Student: The target is a DUF4351 domain-containing protein from Nocardia, possibly just one domain of it: MTGADRLRAEGRVEGRVEGRAEGRVEGEAKVLIRQITRKFGIPSAQVADTVRSAGTAQLELWADRILTATTLDEIFAP

The starting minibinder has 94 residues: SKEERRRRMKITFVEDKSGNSYIKVENVDYEGLRDFIRFVAEKYGLEDAVPEDIEVDEDSIVENIQRLQAKLSDDEMKEATEEFQKQLEEEAQQ

Computed backbone of the complex, before any changes:
């Protein structure tokens, strides 16, 4: 196996992992928007943009908070 | 009649005391929400902001409502929501 073959294979694997991570984050954002919609209602465009721009750690924190939140502010508090 | 006892979709623009707003939907009817999207778009001349063939799944409906919200004030969305709800209530009384 040449060094070019190894670099090509490594680049291909890295690209697939990053693509799957982006898909998972996008999926998590969609799930959170559904949860907000069902608990409260269809959120504003600003709230939706906030959710869609967040990373996995932030989305998971908000998903935990929504279980007990009585207002949208409680979900998105620092 | 038995159809009058059937739960009907109710759509409400909610403003909470923290300044957040959202559109609450009871007895969800996604074809009814597609009608709402078209109503809002026509009322404010925003037909180009939404597809002509709006898919009637939850995600597509929410995304299209949010596209309209991004181009409207809270007062405009509230007025459109109240007008649409009034039409739903008038249809239920026929």
């Amino acid at each position: 196996m040449t060094g070019a073959d190894r670099l090509r294979a490594e680049g291909r694997v890295e690209g697939r992992v990053e693509g799957r991570a982006e898909g998972r984050v996008e999926g998590e954002a969609k799930v959170l928007i559904r949860q907000i919609t069902r608990k409260f209602g269809i959120p504003s465009a600003q709230v939706a943009d906030t959710v869609r721009s967040a990373g996995t750690a932030q989305l998971e924190l908000w998903a935990d908070r929504i279980l007990t939140a009585t207002t949208l502010d409680e979900i998105f508090a620092p | 009649s038995k159809e009058e006892r059937r739960r009907r979709m109710k759509i409400t623009f909610v403003e909470d005391k923290s300044g957040n707003s959202y559109i609450k939907v009871e007895n969800v009817d996604y074809e009814g929400l597609r009608d709402f999207i078209r109503f809002v778009a026509e009322k404010y001349g925003l037909e180009d902001a939404v597809p002509e063939d709006i898919e009637v799944d939850e995600d597509s409906i929410v995304e299209n409502i949010q596209r309209l919200q991004a181009k409207l004030s809270d007062d405009e969305m509230k007025e459109a929501t109240e007008e649409f709800q009034k039409q739903l209530e008038e249809e239920a009384q026929q």

Where do they meet?

Tutor: Around the target loop from G41 to S44 and nearby helices. The binder's second strand pairs with the backbone of target I42, its third helix runs past target R34, R38, I42 and R52, and a binder loop reaches target L72 and D73. All structures and binding outcomes here are computed predictions, not measurements.

Student: Is the binder improved by Q87I?

Tutor: It appears not; predicted binding stays about the same. This position in the binder's fourth helix makes no lasting target contact with either side chain.

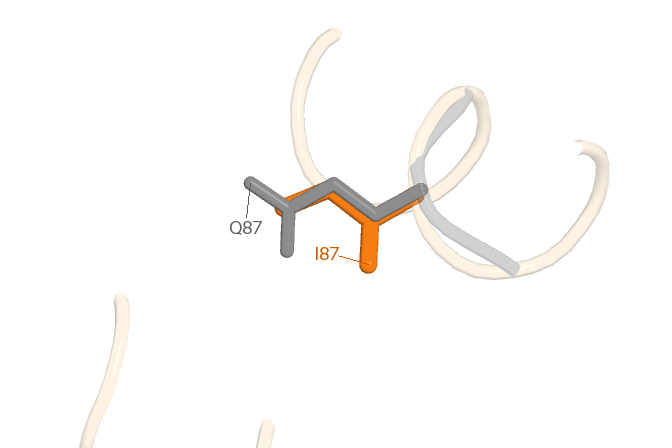
Q87I, with no target residue near enough to draw; close-ups show old side chains gray, new ones orange and target residues blue. Dashes in these pictures mark polar contacts in a single prediction; some don't hold up in repeat predictions, and the text doesn't count them.

Student: How would you categorise E58W?

Tutor: Affinity-reducing, in the prediction. In the third helix, E58 lies against target R34 and forms a salt bridge with R38. Tryptophan rests on T37 and I42 instead, which probably fails to repay the lost charge pairing.

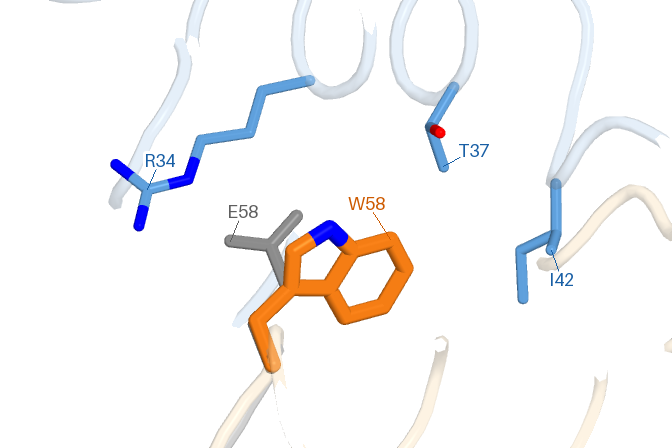
E58W with target R34, T37 and I42, the old binder overlaid on the new pose.

Student: Does the I65A candidate hold the target as well as before?

Tutor: Yes, and it is predicted to hold even better. Isoleucine in the third helix presses on target I42, whereas alanine only grazes it. Binder D16 gains contact with target D73, and binder N20 with V47, so less bulk may let the partners settle together. This becomes the baseline.

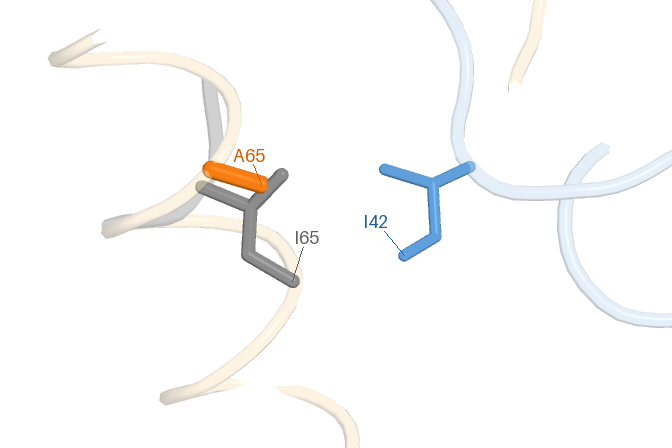
I65A beside target I42.

Student: Does A65R improve on that?

Tutor: It appears not; predicted binding worsens greatly. Arginine reaches target I42 and S44 and hydrogen-bonds to the backbone of I42 and P43. But binder V62 loses I42, and binder Q66 and Q69 lose their bonds to P43. The long side chain seems to displace its neighbours.

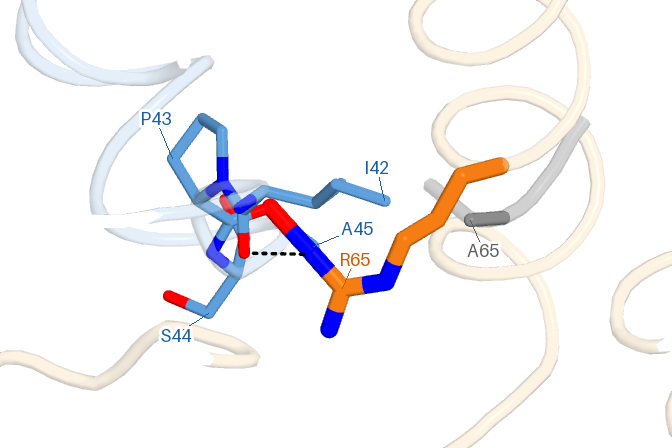
A65R with target I42, P43, S44 and A45.

Student: Which category fits Q66M?

Tutor: Affinity-reducing, as modelled. Q66, in the third helix, hydrogen-bonds to target R52 and the P43 backbone. Methionine trades those bonds for packing on P43, S44 and A48, while binder Q69 slips off S44. That exchange apparently doesn't pay here.

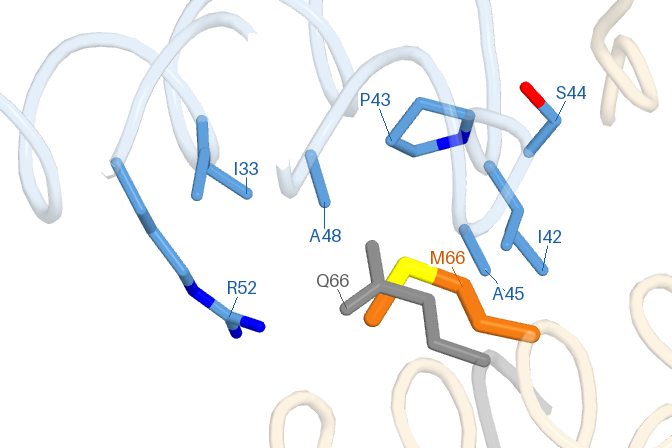
Q66M with the target's I42 to A45 stretch, I33, A48 and R52.

Student: Does the A70G candidate hold on as well?

Tutor: No, it is predicted to hold less well. Both residues merely brush target A45, but binder Q69 loses its contacts with P43 and S44. Glycine's flexibility may loosen this part of the third helix.

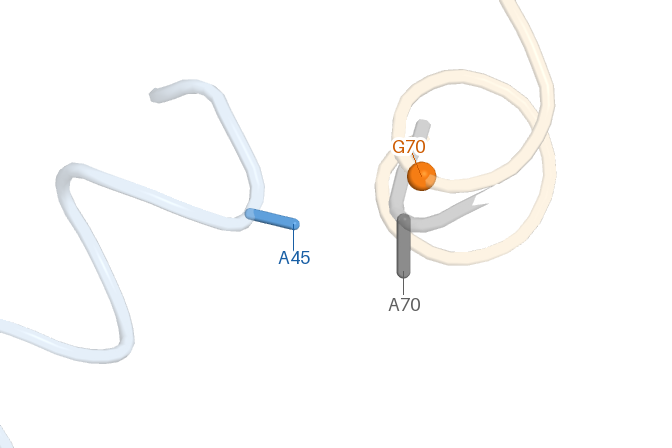
A70G beside target A45.

Student: Is D16Y an improvement?

Tutor: It appears not; predicted binding hardly moves. Binder loop residue D16 touches target D73 and hydrogen-bonds to its backbone. Tyrosine spreads over T71, L72 and D73 and bonds to the L72 backbone, but binder N20 loses L72. Gains and losses may cancel.

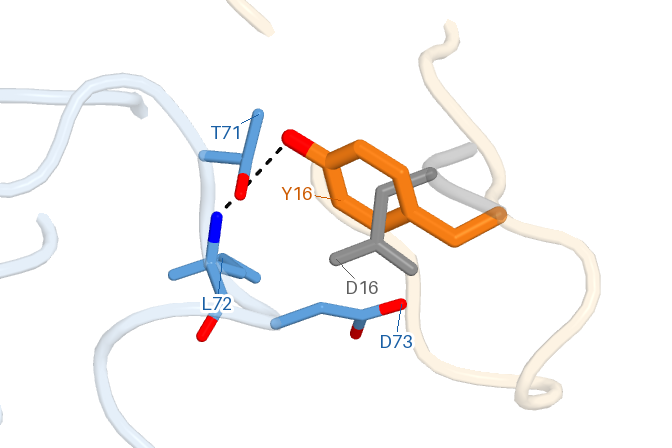
D16Y with target T71, L72 and D73.

Student: How do you categorise S21R/D59S/A65H?

Tutor: Strongly affinity-reducing, by prediction. Binder loop position 21 keeps its backbone pairing with target S44, but S59 in the third helix gives up the salt bridge to R34. H65 presses on I42, while binder V62 and Q66 lose contacts as they do with A65R. Crowding is plausible, though no single change can be blamed.

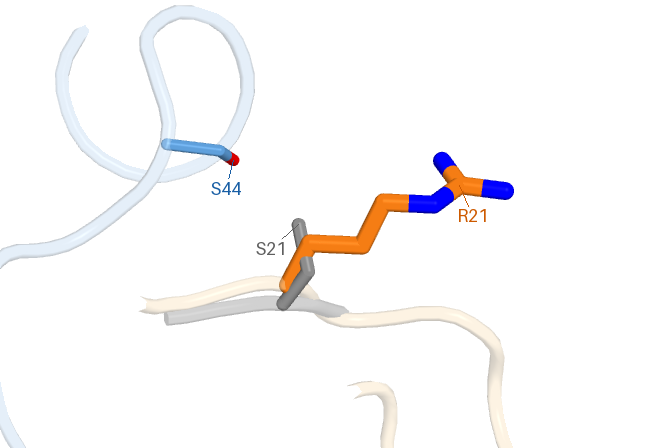
S21R beside target S44.

Student: Does I23V/E58D/D59T keep the same hold?

Tutor: No, its predicted hold is far weaker. Strand position 23 keeps its backbone bond to target I42. The shorter D58 still pairs with R38 but no longer packs against it, T59 reduces the R34 salt bridge to a hydrogen bond, and binder V62 loses I42. A weaker grip on the arginines may contribute, but the changes aren't separated.

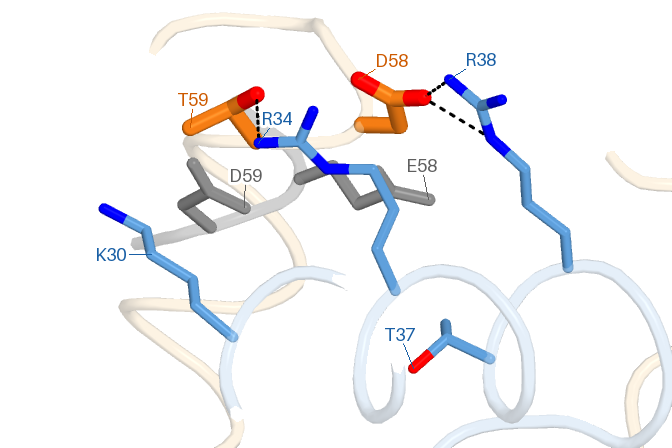
E58D and D59T with target K30, R34, T37 and R38.

Student: Is the binder improved by D16P?

Tutor: It appears not; predicted binding worsens. Proline scarcely reaches target D73, and the hydrogen bond to its backbone disappears. With no amide hydrogen and a rigid ring, it probably suits this loop poorly.

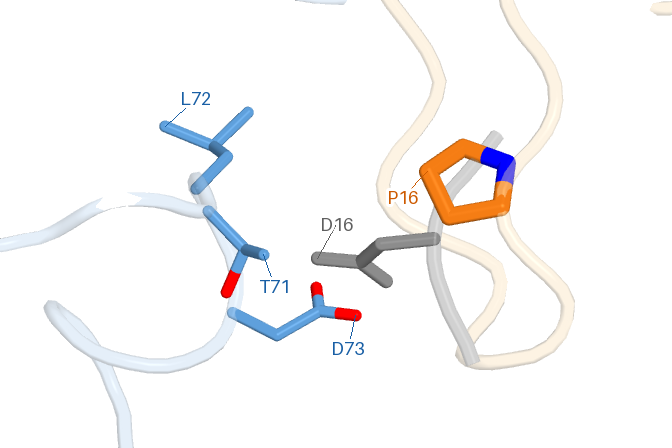
D16P with target T71, L72 and D73.

Student: And the category for D16T?

Tutor: Affinity-enhancing, in the prediction. Threonine stays against target D73 and hydrogen-bonds to it, in place of aspartate's bond to the backbone. The backbones of binder K17 and S18 now bond to D73 too. A small, neutral hydroxyl side chain plausibly helps the loop cradle that carboxylate. This is the new baseline.

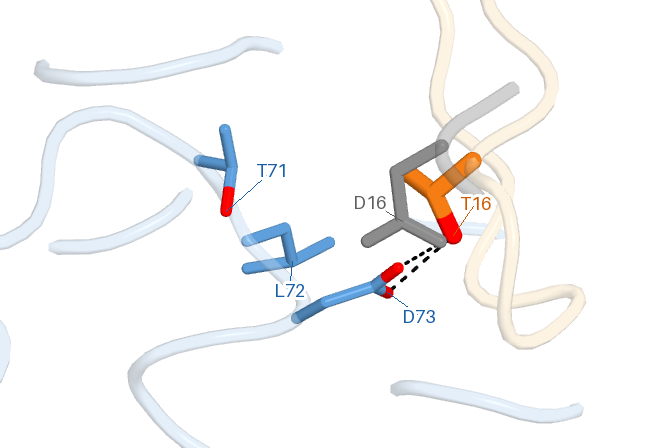
D16T with target T71, L72 and D73.

Student: Does V25I hold on as well?

Tutor: Yes, about as well, as modelled. On the second strand, valine just skims target I42 and isoleucine packs against it, without evident benefit.

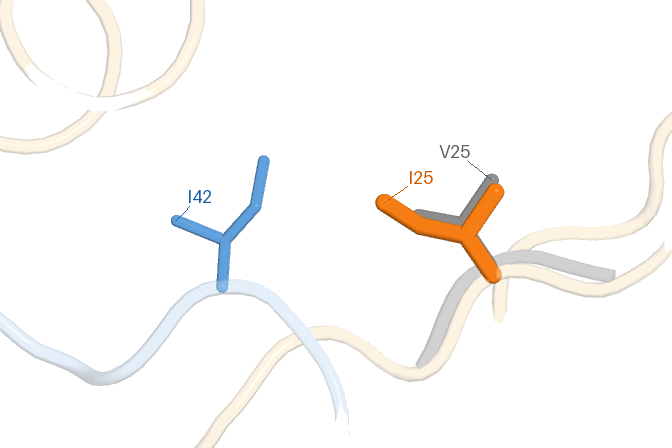
V25I beside target I42.

Student: Does E31D/Q66I/Q69W improve the binder?

Tutor: It appears so; predicted binding strengthens. Position 31, in the second helix, has no stable target contact either way. In the third, I66 trades glutamine's hydrogen bonds for packing on target A45 and A48, and W69 covers P43 as well as S44. Binder E63 gains a salt bridge with target R52. Nonpolar coverage may help, but Q66M alone fares worse, and no one change can take the credit. All three enter the baseline.

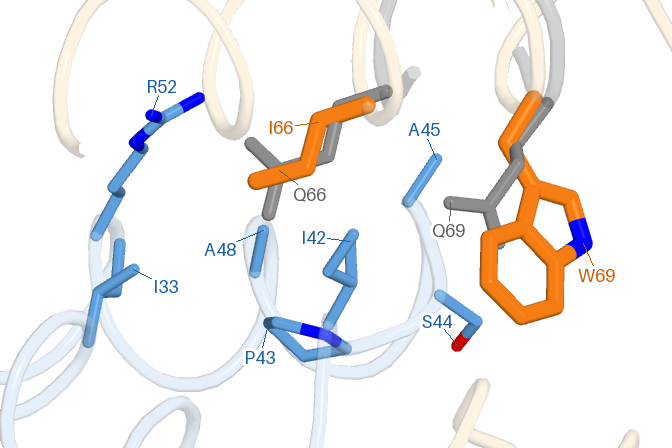
Q66I and Q69W with the target's I42 to A45 stretch, I33, A48 and R52.

Student: How would you class K17Y?

Tutor: Affinity-neutral, by prediction. This loop residue bonds to target D73 through its backbone, which tyrosine does equally well.

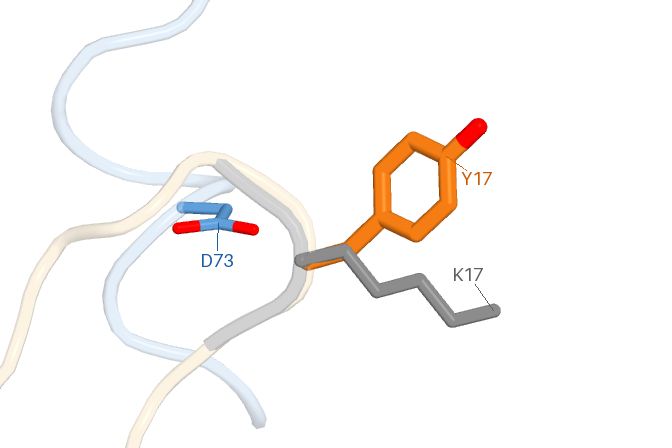
K17Y beside target D73.

Student: Does N20F/D59E/V62N keep its hold?

Tutor: Yes, the predicted hold is much the same. In the loop, F20 keeps target V47 and L72 and adds packing on D73 and F76, but loses the hydrogen bond to D73. E59 pairs with K30 alone, where aspartate also reaches R34, and N62 largely withdraws from valine's contacts with T37 and I42. The effects may offset each other.

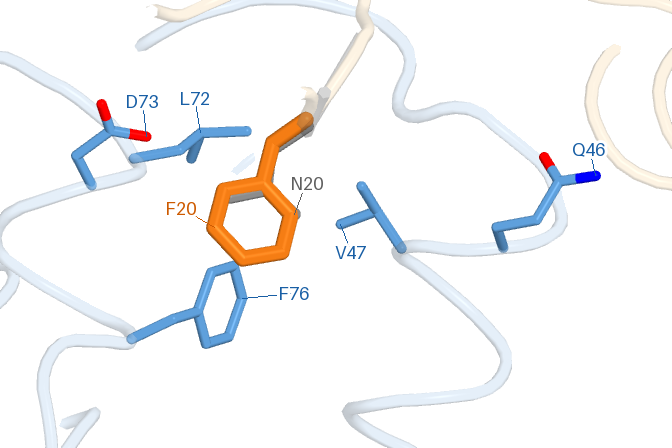
N20F with target Q46, V47, L72, D73 and F76.

Student: Is S18K an improvement?

Tutor: It appears not; predicted binding is about level. Lysine in this loop replaces serine's side-chain bond to target D73 with packing and keeps the backbone bond, which may matter more.

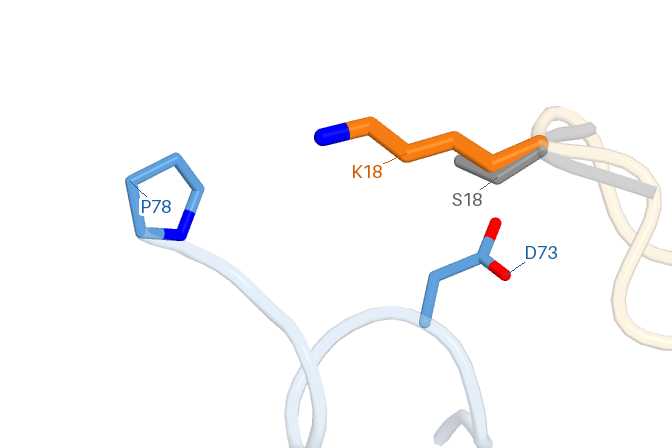
S18K with target D73 and P78.

Student: Where does I23L fall?

Tutor: Affinity-neutral, as computed. The strand's backbone bond to target I42 survives, probably because it depends little on the side chain.

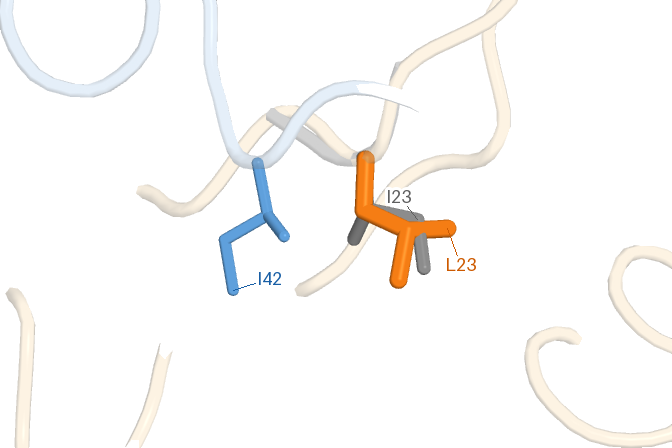
I23L beside target I42.

Student: Does T16D/G32A/E42K hold on as well?

Tutor: Yes, about as well in the prediction. Binder positions 32 and 42, in the second helix, make no lasting target contact before or after. D16 returns to the backbone of target D73, and binder K17, S18 and N20 lose hydrogen bonds to that residue. Given the earlier gain from D16T, the contacts don't explain this tie.

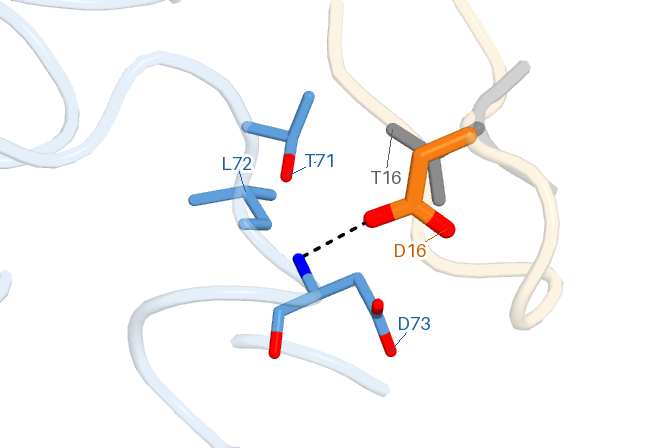
T16D with target T71, L72 and D73.

Student: So which design comes out best?

Tutor: The one carrying D16T/E31D/I65A/Q66I/Q69W, predicted to bind far better than the start, with a confidently modelled interface: SKEERRRRMKITFVETKSGNSYIKVENVDYDGLRDFIRFVAEKYGLEDAVPEDIEVDEDSIVENAIRLWAKLSDDEMKEATEEFQKQLEEEAQQ

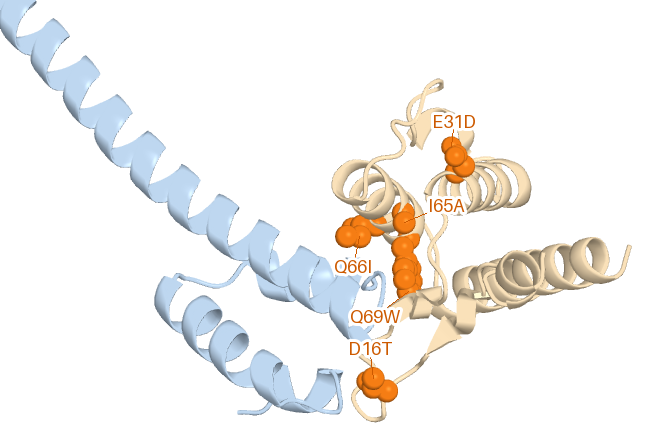
The final complex, target pale blue and binder pale orange, with side chains that differ from the start as orange spheres.

Student: What does this target want from a binder?

Tutor: The predictions favor backbone pairing from binder positions 21 and 23 to target S44 and I42, with Y22 against F40, G41 and L72, and a small alanine at 65. They favor threonine at 16 in a loop that hydrogen-bonds to target D73, although 17 and 18 tolerate other side chains. Acidic residues at 58, 59 and 63 suit the target's K30, R34, R38 and R52, with the clearest evidence for E58. Isoleucine at 66 and tryptophan at 69 suit the surface from P43 to A48, though they are supported only as part of a combined change.

The predictions argue against bulk at 65, tryptophan at 58, methionine alone at 66, proline at 16 and glycine at 70. Extra contact by itself is no reliable gain, especially when it costs neighbouring residues theirs.